The surface that the binder covered was almost entirely helical, a patch of aromatic side chains and leucines mixed with charged and polar residues. It belonged to a GSKIP domain-containing protein from Candida, and the binder was a nanobody (VHH) of 117 residues.

Target sequence, possibly a single domain of the protein: MEVQQQIDELTTIYHEYRSFFPKCDLIVTPDASSSSNYILLTTHEGRSIKVSVALRGWYELTTTTQSQNVEKPFETFEALMQSISIDFQNRFGNELSNKLNQLLQQK

Starting nanobody: QLQLVESGGGLVQAGGSLRLSCTASGSSDYMGWFRQGPGKEREFVAYINVNNGKAYYADSVKGRFTISRDNAKNTLYLQMNSLKSEDTAVYYCAAIFHYGLDFSAVWGKGTRVTVSS

A model of the two together, with the target as the first chain:
Amino acid sequence: MEVQQQIDELTTIYHEYRSFFPKCDLIVTPDASSSSNYILLTTHEGRSIKVSVALRGWYELTTTTQSQNVEKPFETFEALMQSISIDFQNRFGNELSNKLNQLLQQK
Amino acid sequence: QLQLVESGGGLVQAGGSLRLSCTASGSSDYMGWFRQGPGKEREFVAYINVNNGKAYYADSVKGRFTISRDNAKNTLYLQMNSLKSEDTAVYYCAAIFHYGLDFSAVWGKGTRVTVSS
């Protein structure tokens, strides 16, 4: 994945989801490698994480532990965050319900 | 052209159990169960990621309801246990497509669940 494409995807997700979190920052370092660009967010459960995207999918930037030699990419930001945060699951479900109810009113 | 057919609704006493089924003619990003109680807006009950099987639940049904999918039959299930009068609603199966928070859905016609005291 090219760095500019990564930044564009991170920027799109940041603007779409920043209101889901008590803290959410887009971190972009010009002229740096793709490993320097991410979203830093804190969930309502109090968990702070860095998330990023590559060709293989969305992943958490973590400090390597003895058991984590392989990244676990998710196809979408939503799938990653639903695996991590119950509050995100509820907010996503409520937004889904709200948007689908709006479509039903329009018929 | 995706079609959804629900079944399994009925009259049940509080504390009882019921299993809803929804047969789909195609695939989507998520499938889910939504419900609309008397005088209320439609709300999500549970949804499942079609590709990885991960399930998600509304707080009001956690521990009581289980969503599952039979890939061979292309059928979505909702097992409802410990039913309460507030679970009375028309239950809708939905096939859900999304890009970010832009959602679209194909809905079933619904199946009625009535929980009597």

All structures and outcomes here were computed, with each effect judged from a predicted interface and none measured. Residues are numbered sequentially along each chain, not by an antibody scheme. Each step mutated the working design, meaning the best design up to that point.

Step 1 introduced G100L, which came out ahead in the prediction. The starting nanobody could not be placed reliably on the target, whereas the mutant docked with its new leucine against target E16. Replacing glycine probably both restrained the binder loop and supplied a nonpolar surface to lie along the glutamate's carbon stem. The mutant became the working design.

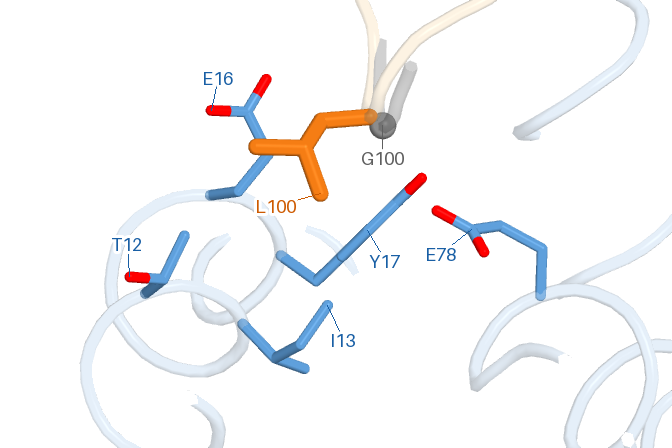
G100L near target I13, E16 and Y17, with the old side chain in gray, the new one in orange and target residues in blue. In every panel, a dashed line is a polar contact in that particular model; the text follows the consensus of the predictions, so the two can differ.

In step 2, N51K+H98S scored above the working design. Binder N51 had only grazed target E75, and the longer, positively charged lysine formed a salt bridge with it. Binder H98 had rested on target E78 and F92, while the serine kept no lasting contact. Elsewhere, binder Y47 gained packing against target G93. The salt bridge was a plausible source of the gain, although this step could not separate the two mutations. Both were carried forward.

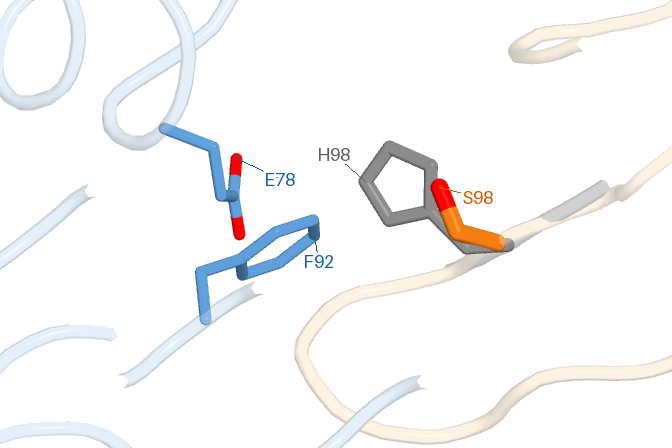
H98S, shown with target E78 and F92.

D102Y, in step 3, scored about level with the working design. The aspartate had brushed target K99, and the tyrosine made an equally faint contact with target E16. A hydrogen bond from the backbone of binder L101 to E16 was lost without an evident net cost. Neither side chain seemed to contribute much at this position, and D102 stayed.

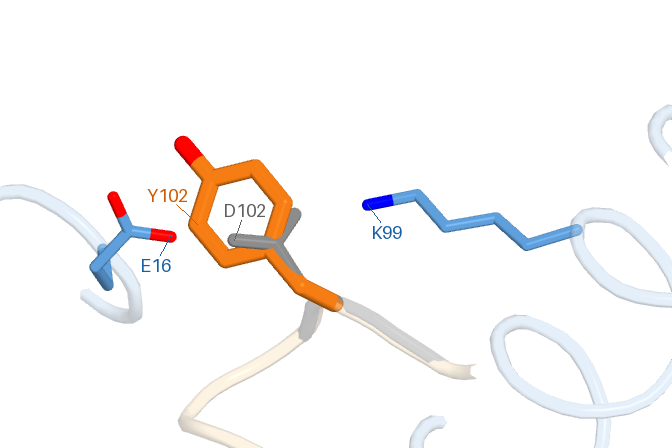
D102Y, shown with target E16 and K99.

Step 4 tried F103Y, and it was expected to reduce affinity sharply. Binder F103 had nestled among target F92, E95, L96 and K99, against two hydrophobic side chains and the stems of two charged ones. With tyrosine there, the prediction no longer settled on a binding arrangement. The only addition was a hydroxyl, which suggested a site with little room or no partner for a buried polar group. F103 was retained.

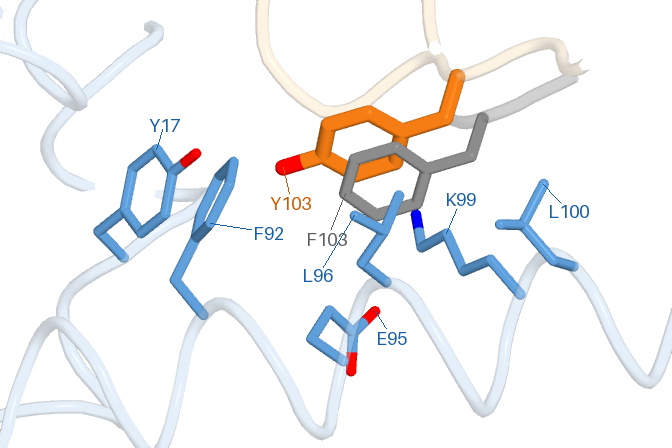
F103Y among target F92, E95, L96 and K99.

The pair Y30S+L101K, in step 5, came out far behind in the prediction. Binder Y30 had leaned on target F92. Binder L101 had lain against target E16, Y17, F20, F92 and E95, with its backbone hydrogen-bonded to E16 and K99. The double mutant had no dependable placement. Removing a ring and putting a charge into this aromatic cluster could each have done harm, so neither took the blame alone, and both were dropped.

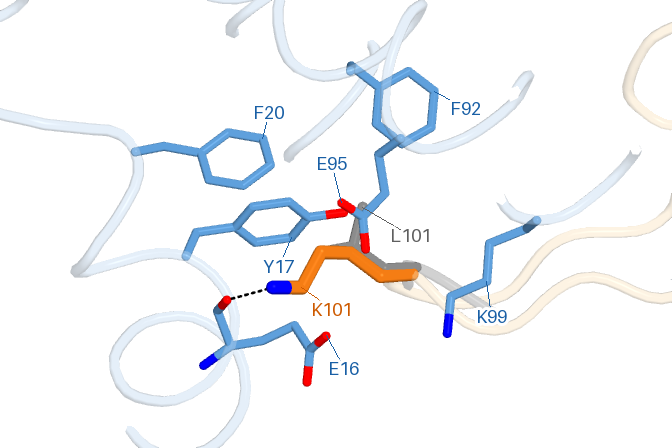
L101K among target E16, Y17, F20 and F92.

With Y56L in step 6, predicted affinity was essentially unchanged. The tyrosine had contacted target Q89, and the leucine instead met N90 and G93 along the same target helix. One modest packing contact apparently substituted for another. The working design kept Y56.

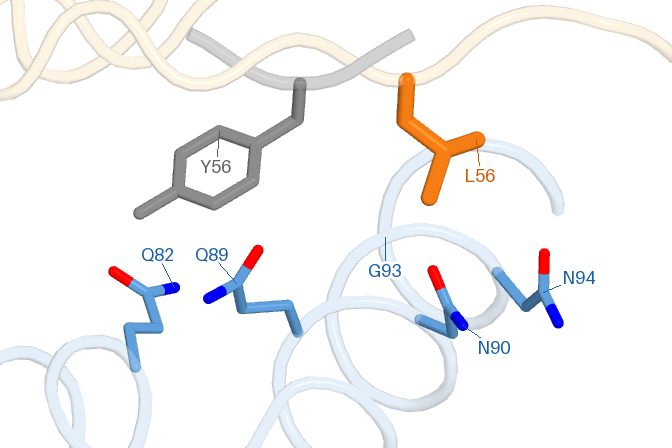
Y56L beside target Q89, N90 and G93.

Step 7 made K51D, which scored below the working design. The lysine's salt bridge to target E75 gave way to a carboxylate close to another carboxylate. Trading attraction for repulsion was the likely cost, and K51 remained.

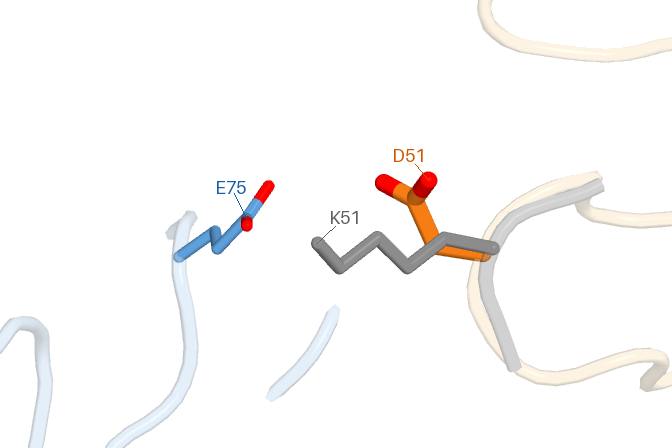
K51D, shown with target E75.

In step 8, K51P+L100A was expected to reduce affinity greatly. Before the change, binder K51 had paired with target E75, and binder L100 had touched target E16 while its backbone hydrogen-bonded to target Y17. Afterwards no convincing complex was predicted. Proline removed the charge and may have distorted the backbone, while alanine offered much less packing surface than leucine. Their shares could not be told apart, and neither was kept.

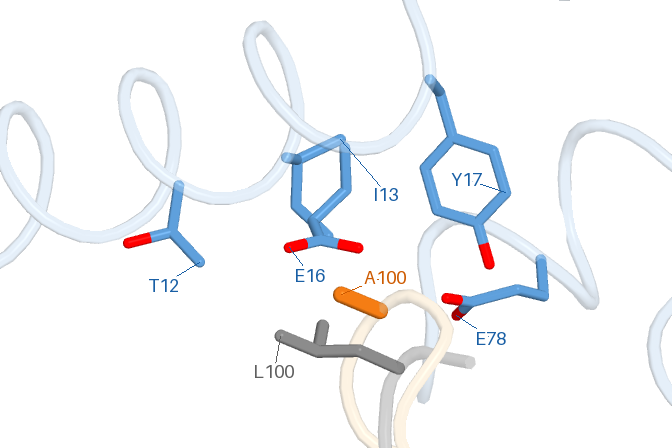
L100A near target I13, E16 and Y17.

Step 9, L101D, scored far below the working design. The leucine had been seated against target Y17, F20 and F92, flanked by E16 and E95, and the aspartate mutant could not be docked with any certainty. A short, charged side chain probably suited this spot badly on two counts, covering the rings poorly and bringing negative charge near two glutamates. This single mutation showed that position 101 mattered in its own right, and the leucine stayed.

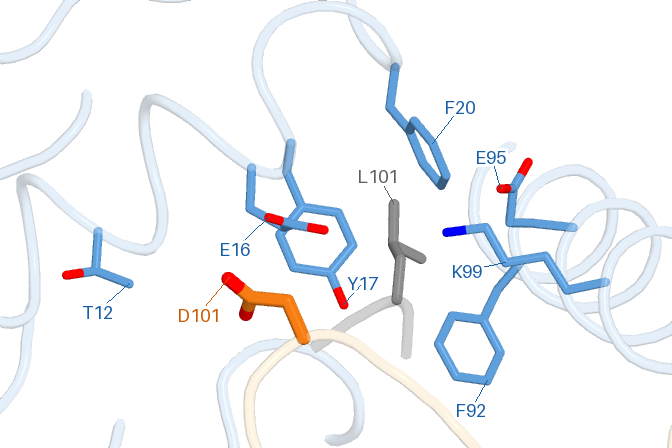
L101D laid onto the earlier design's pose, with target E16, Y17, F20, F92 and E95.

F103R followed in step 10 and fell far behind in the prediction. The phenylalanine's fit against target F92, E95, L96 and K99 was replaced by no trustworthy arrangement at all. Arginine could in principle have paired with E95, but its failure, together with that of tyrosine, pointed to a site that favored a wholly nonpolar side chain. The mutation was discarded.

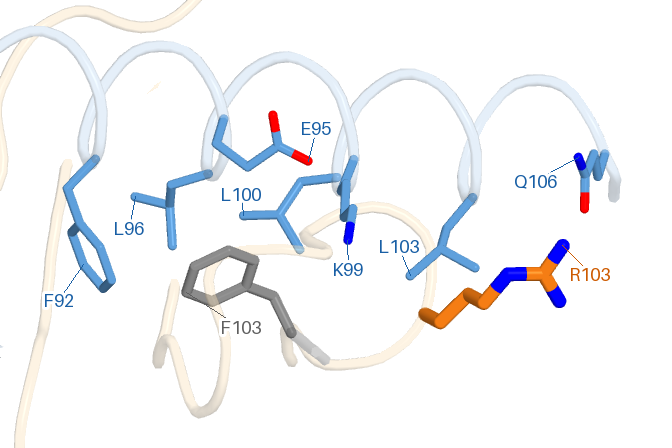
F103R laid onto the earlier design's pose, with target F92, E95, L96 and K99.

For Y47I, in step 11, a large reduction in affinity was expected. Binder Y47 had spanned target G93 and L96, but isoleucine reached only L96, and binder F103 also lost its packing against target E95. Glycine leaves a flat opening on a helix, which an aromatic ring could presumably cover better than a shorter, branched side chain. Y47 was kept.

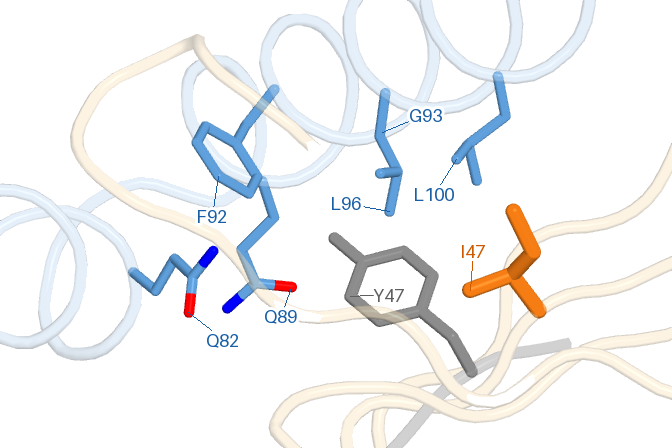
Y47I beside target Q89, F92, G93 and L96.

Step 12 combined F103Y+S104R and scored far below the working design. Binder F103 had occupied its site by target F92 and L96, while binder S104 had only skimmed target L100 and L103. The mutant's position on the target was left uncertain. Because F103Y alone had already had this effect, the step revealed little about arginine at 104. Neither mutation was adopted.

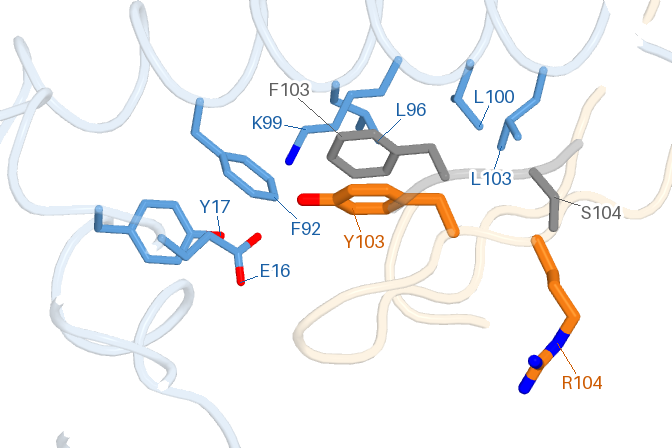
F103Y+S104R with target F92, L96, K99, L100 and L103.

K51Y, in step 13, came out behind in the prediction. The salt bridge to target E75 disappeared, and the tyrosine found no stable contact in its place. No negative charge had been introduced this time, so losing the ion pair seemed to be enough to set the design back. The lysine was retained.

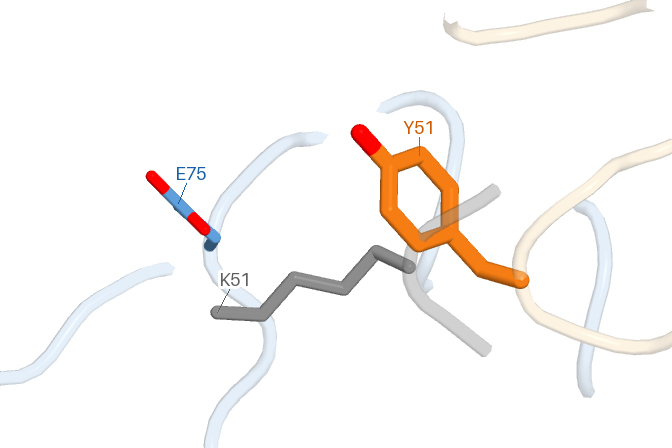
K51Y, shown with target E75.

Step 14 introduced K54G, which was expected to enhance affinity greatly. Neither the lysine nor the glycine made a persistent contact with the target, so contacts at this position did not explain the result. Elsewhere, binder Y30 gained a hydrogen bond and packing with target Q82, and binder E41 came to rest against target N101. Glycine may have allowed a loop conformation that seated the nanobody better, though that remained a conjecture. K54G joined the working design.

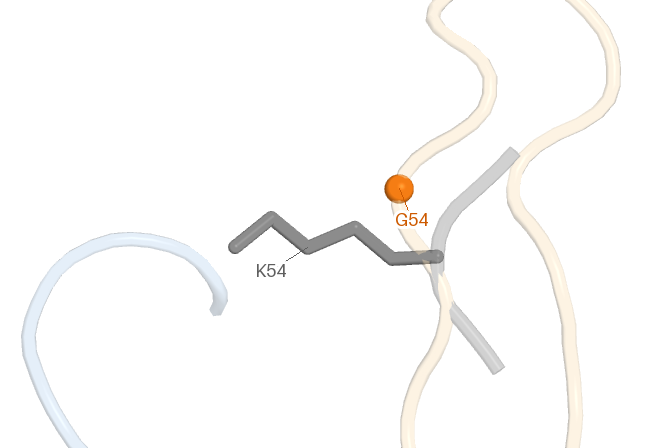
K54G, with no target residue close enough to be drawn.

In step 15, K51E scored below the updated working design. As with aspartate, a negative charge near target E75 replaced the salt bridge. Distant contacts shifted too: binder F44 moved from target G93 and N94 to S97, binder I96 met target L100, and binder E41 left target N101. The extra length of glutamate did not appear to make up for its charge, and K51 stayed.

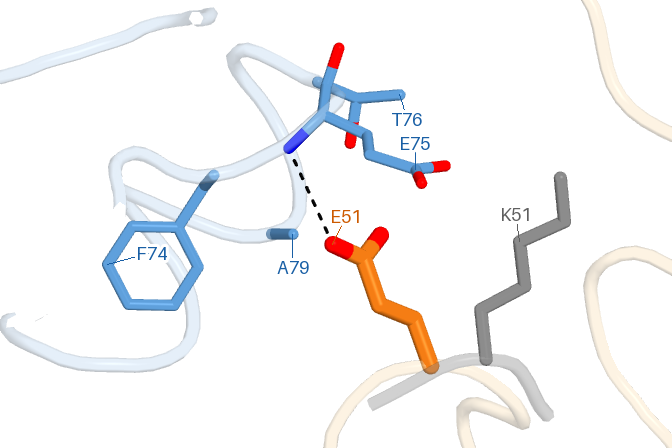
K51E near target F74, E75, T76 and A79.

The binder mutation L100E, in step 16, was expected to reduce affinity. The glutamate still lay against target E16, as leucine had, and also reached target I13. However, it put like charges close together, and the backbone of binder L101 lost its hydrogen bond to E16. Repulsion from E16 probably outweighed the added packing, so the leucine was kept.

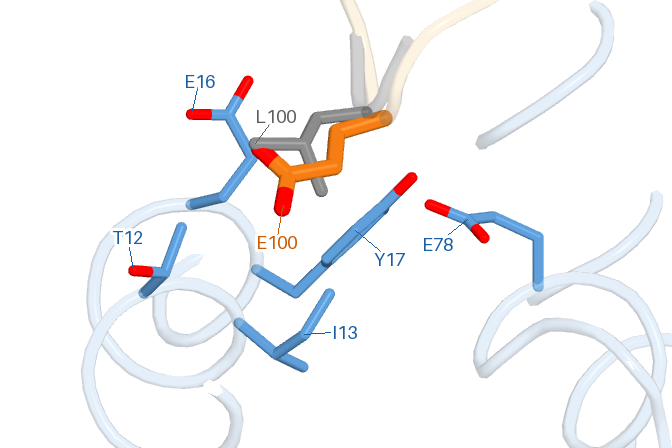
L100E near target I13, E16 and Y17.

Step 17 tried Y47N, and it came out far behind in the prediction. In the working design, Y47 hydrogen-bonded to the backbone of target Q89 and covered target F92, G93 and L96. Asparagine held on to L96 alone. Binder Y30, F34 and E41 also lost packing against target Q82, L96 and N101, respectively, and new contacts from binder F44 and Y56 did not compensate. With both a nonpolar and a polar replacement faring badly, the tyrosine's reach and flat ring seemed to be what counted. Y47 remained.

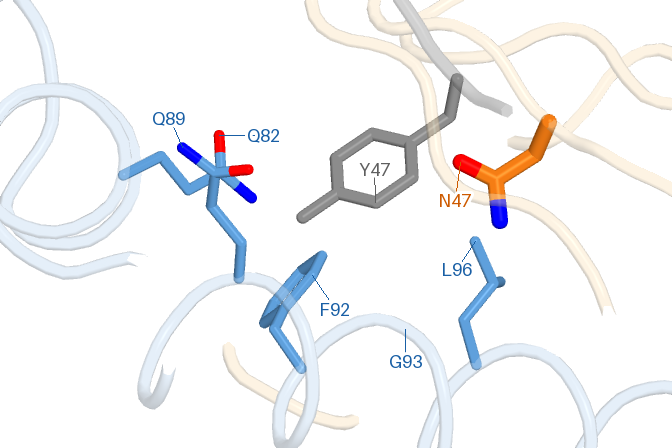
Y47N beside target Q89, F92, G93 and L96.

The best design overall was the one from step 14, carrying N51K+K54G+H98S+G100L. It scored far above the starting nanobody, and its interface was predicted with confidence.

Final sequence: QLQLVESGGGLVQAGGSLRLSCTASGSSDYMGWFRQGPGKEREFVAYINVKNGGAYYADSVKGRFTISRDNAKNTLYLQMNSLKSEDTAVYYCAAIFSYLLDFSAVWGKGTRVTVSS

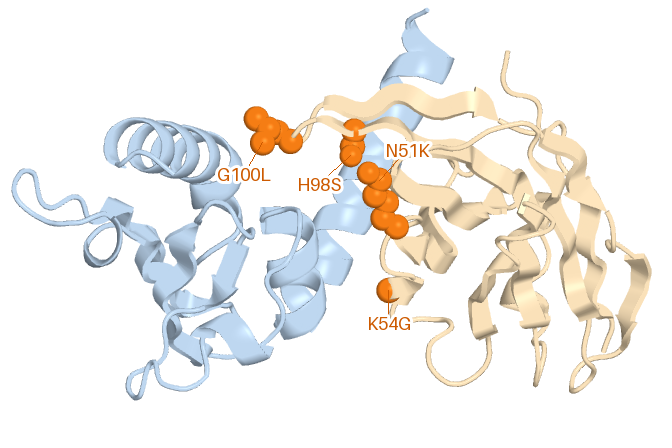
The whole final complex, with the target in pale blue, the binder in pale orange and the side chains that differ from the start as orange spheres.

Above all, the predictions favored a binder that covered the target's hydrophobic helical face with well-fitted side chains. Three binder positions stood out: leucine at 101 against target Y17, F20 and F92, phenylalanine at 103 against target F92, L96 and L100, and tyrosine at 47 lying over target G93 and hydrogen-bonding to the backbone of Q89. Binder F34, I96, A105 and W107 extended this cover along target L96, L100 and L104, although they were never mutated.

Around that core, the predictions favored lysine at binder position 51 to pair with target E75, leucine at binder position 100 beside target E16, and glycine at binder position 54, whose benefit seemed indirect. Binder positions 56 and 102 each tolerated the one substitution tried. The changes to avoid, as modelled, were acidic residues at binder positions 51, 100 and 101, all of which faced target glutamates, along with loss of the positive charge at 51, a hydroxyl or charge at 103, and smaller side chains in place of the ring at 47.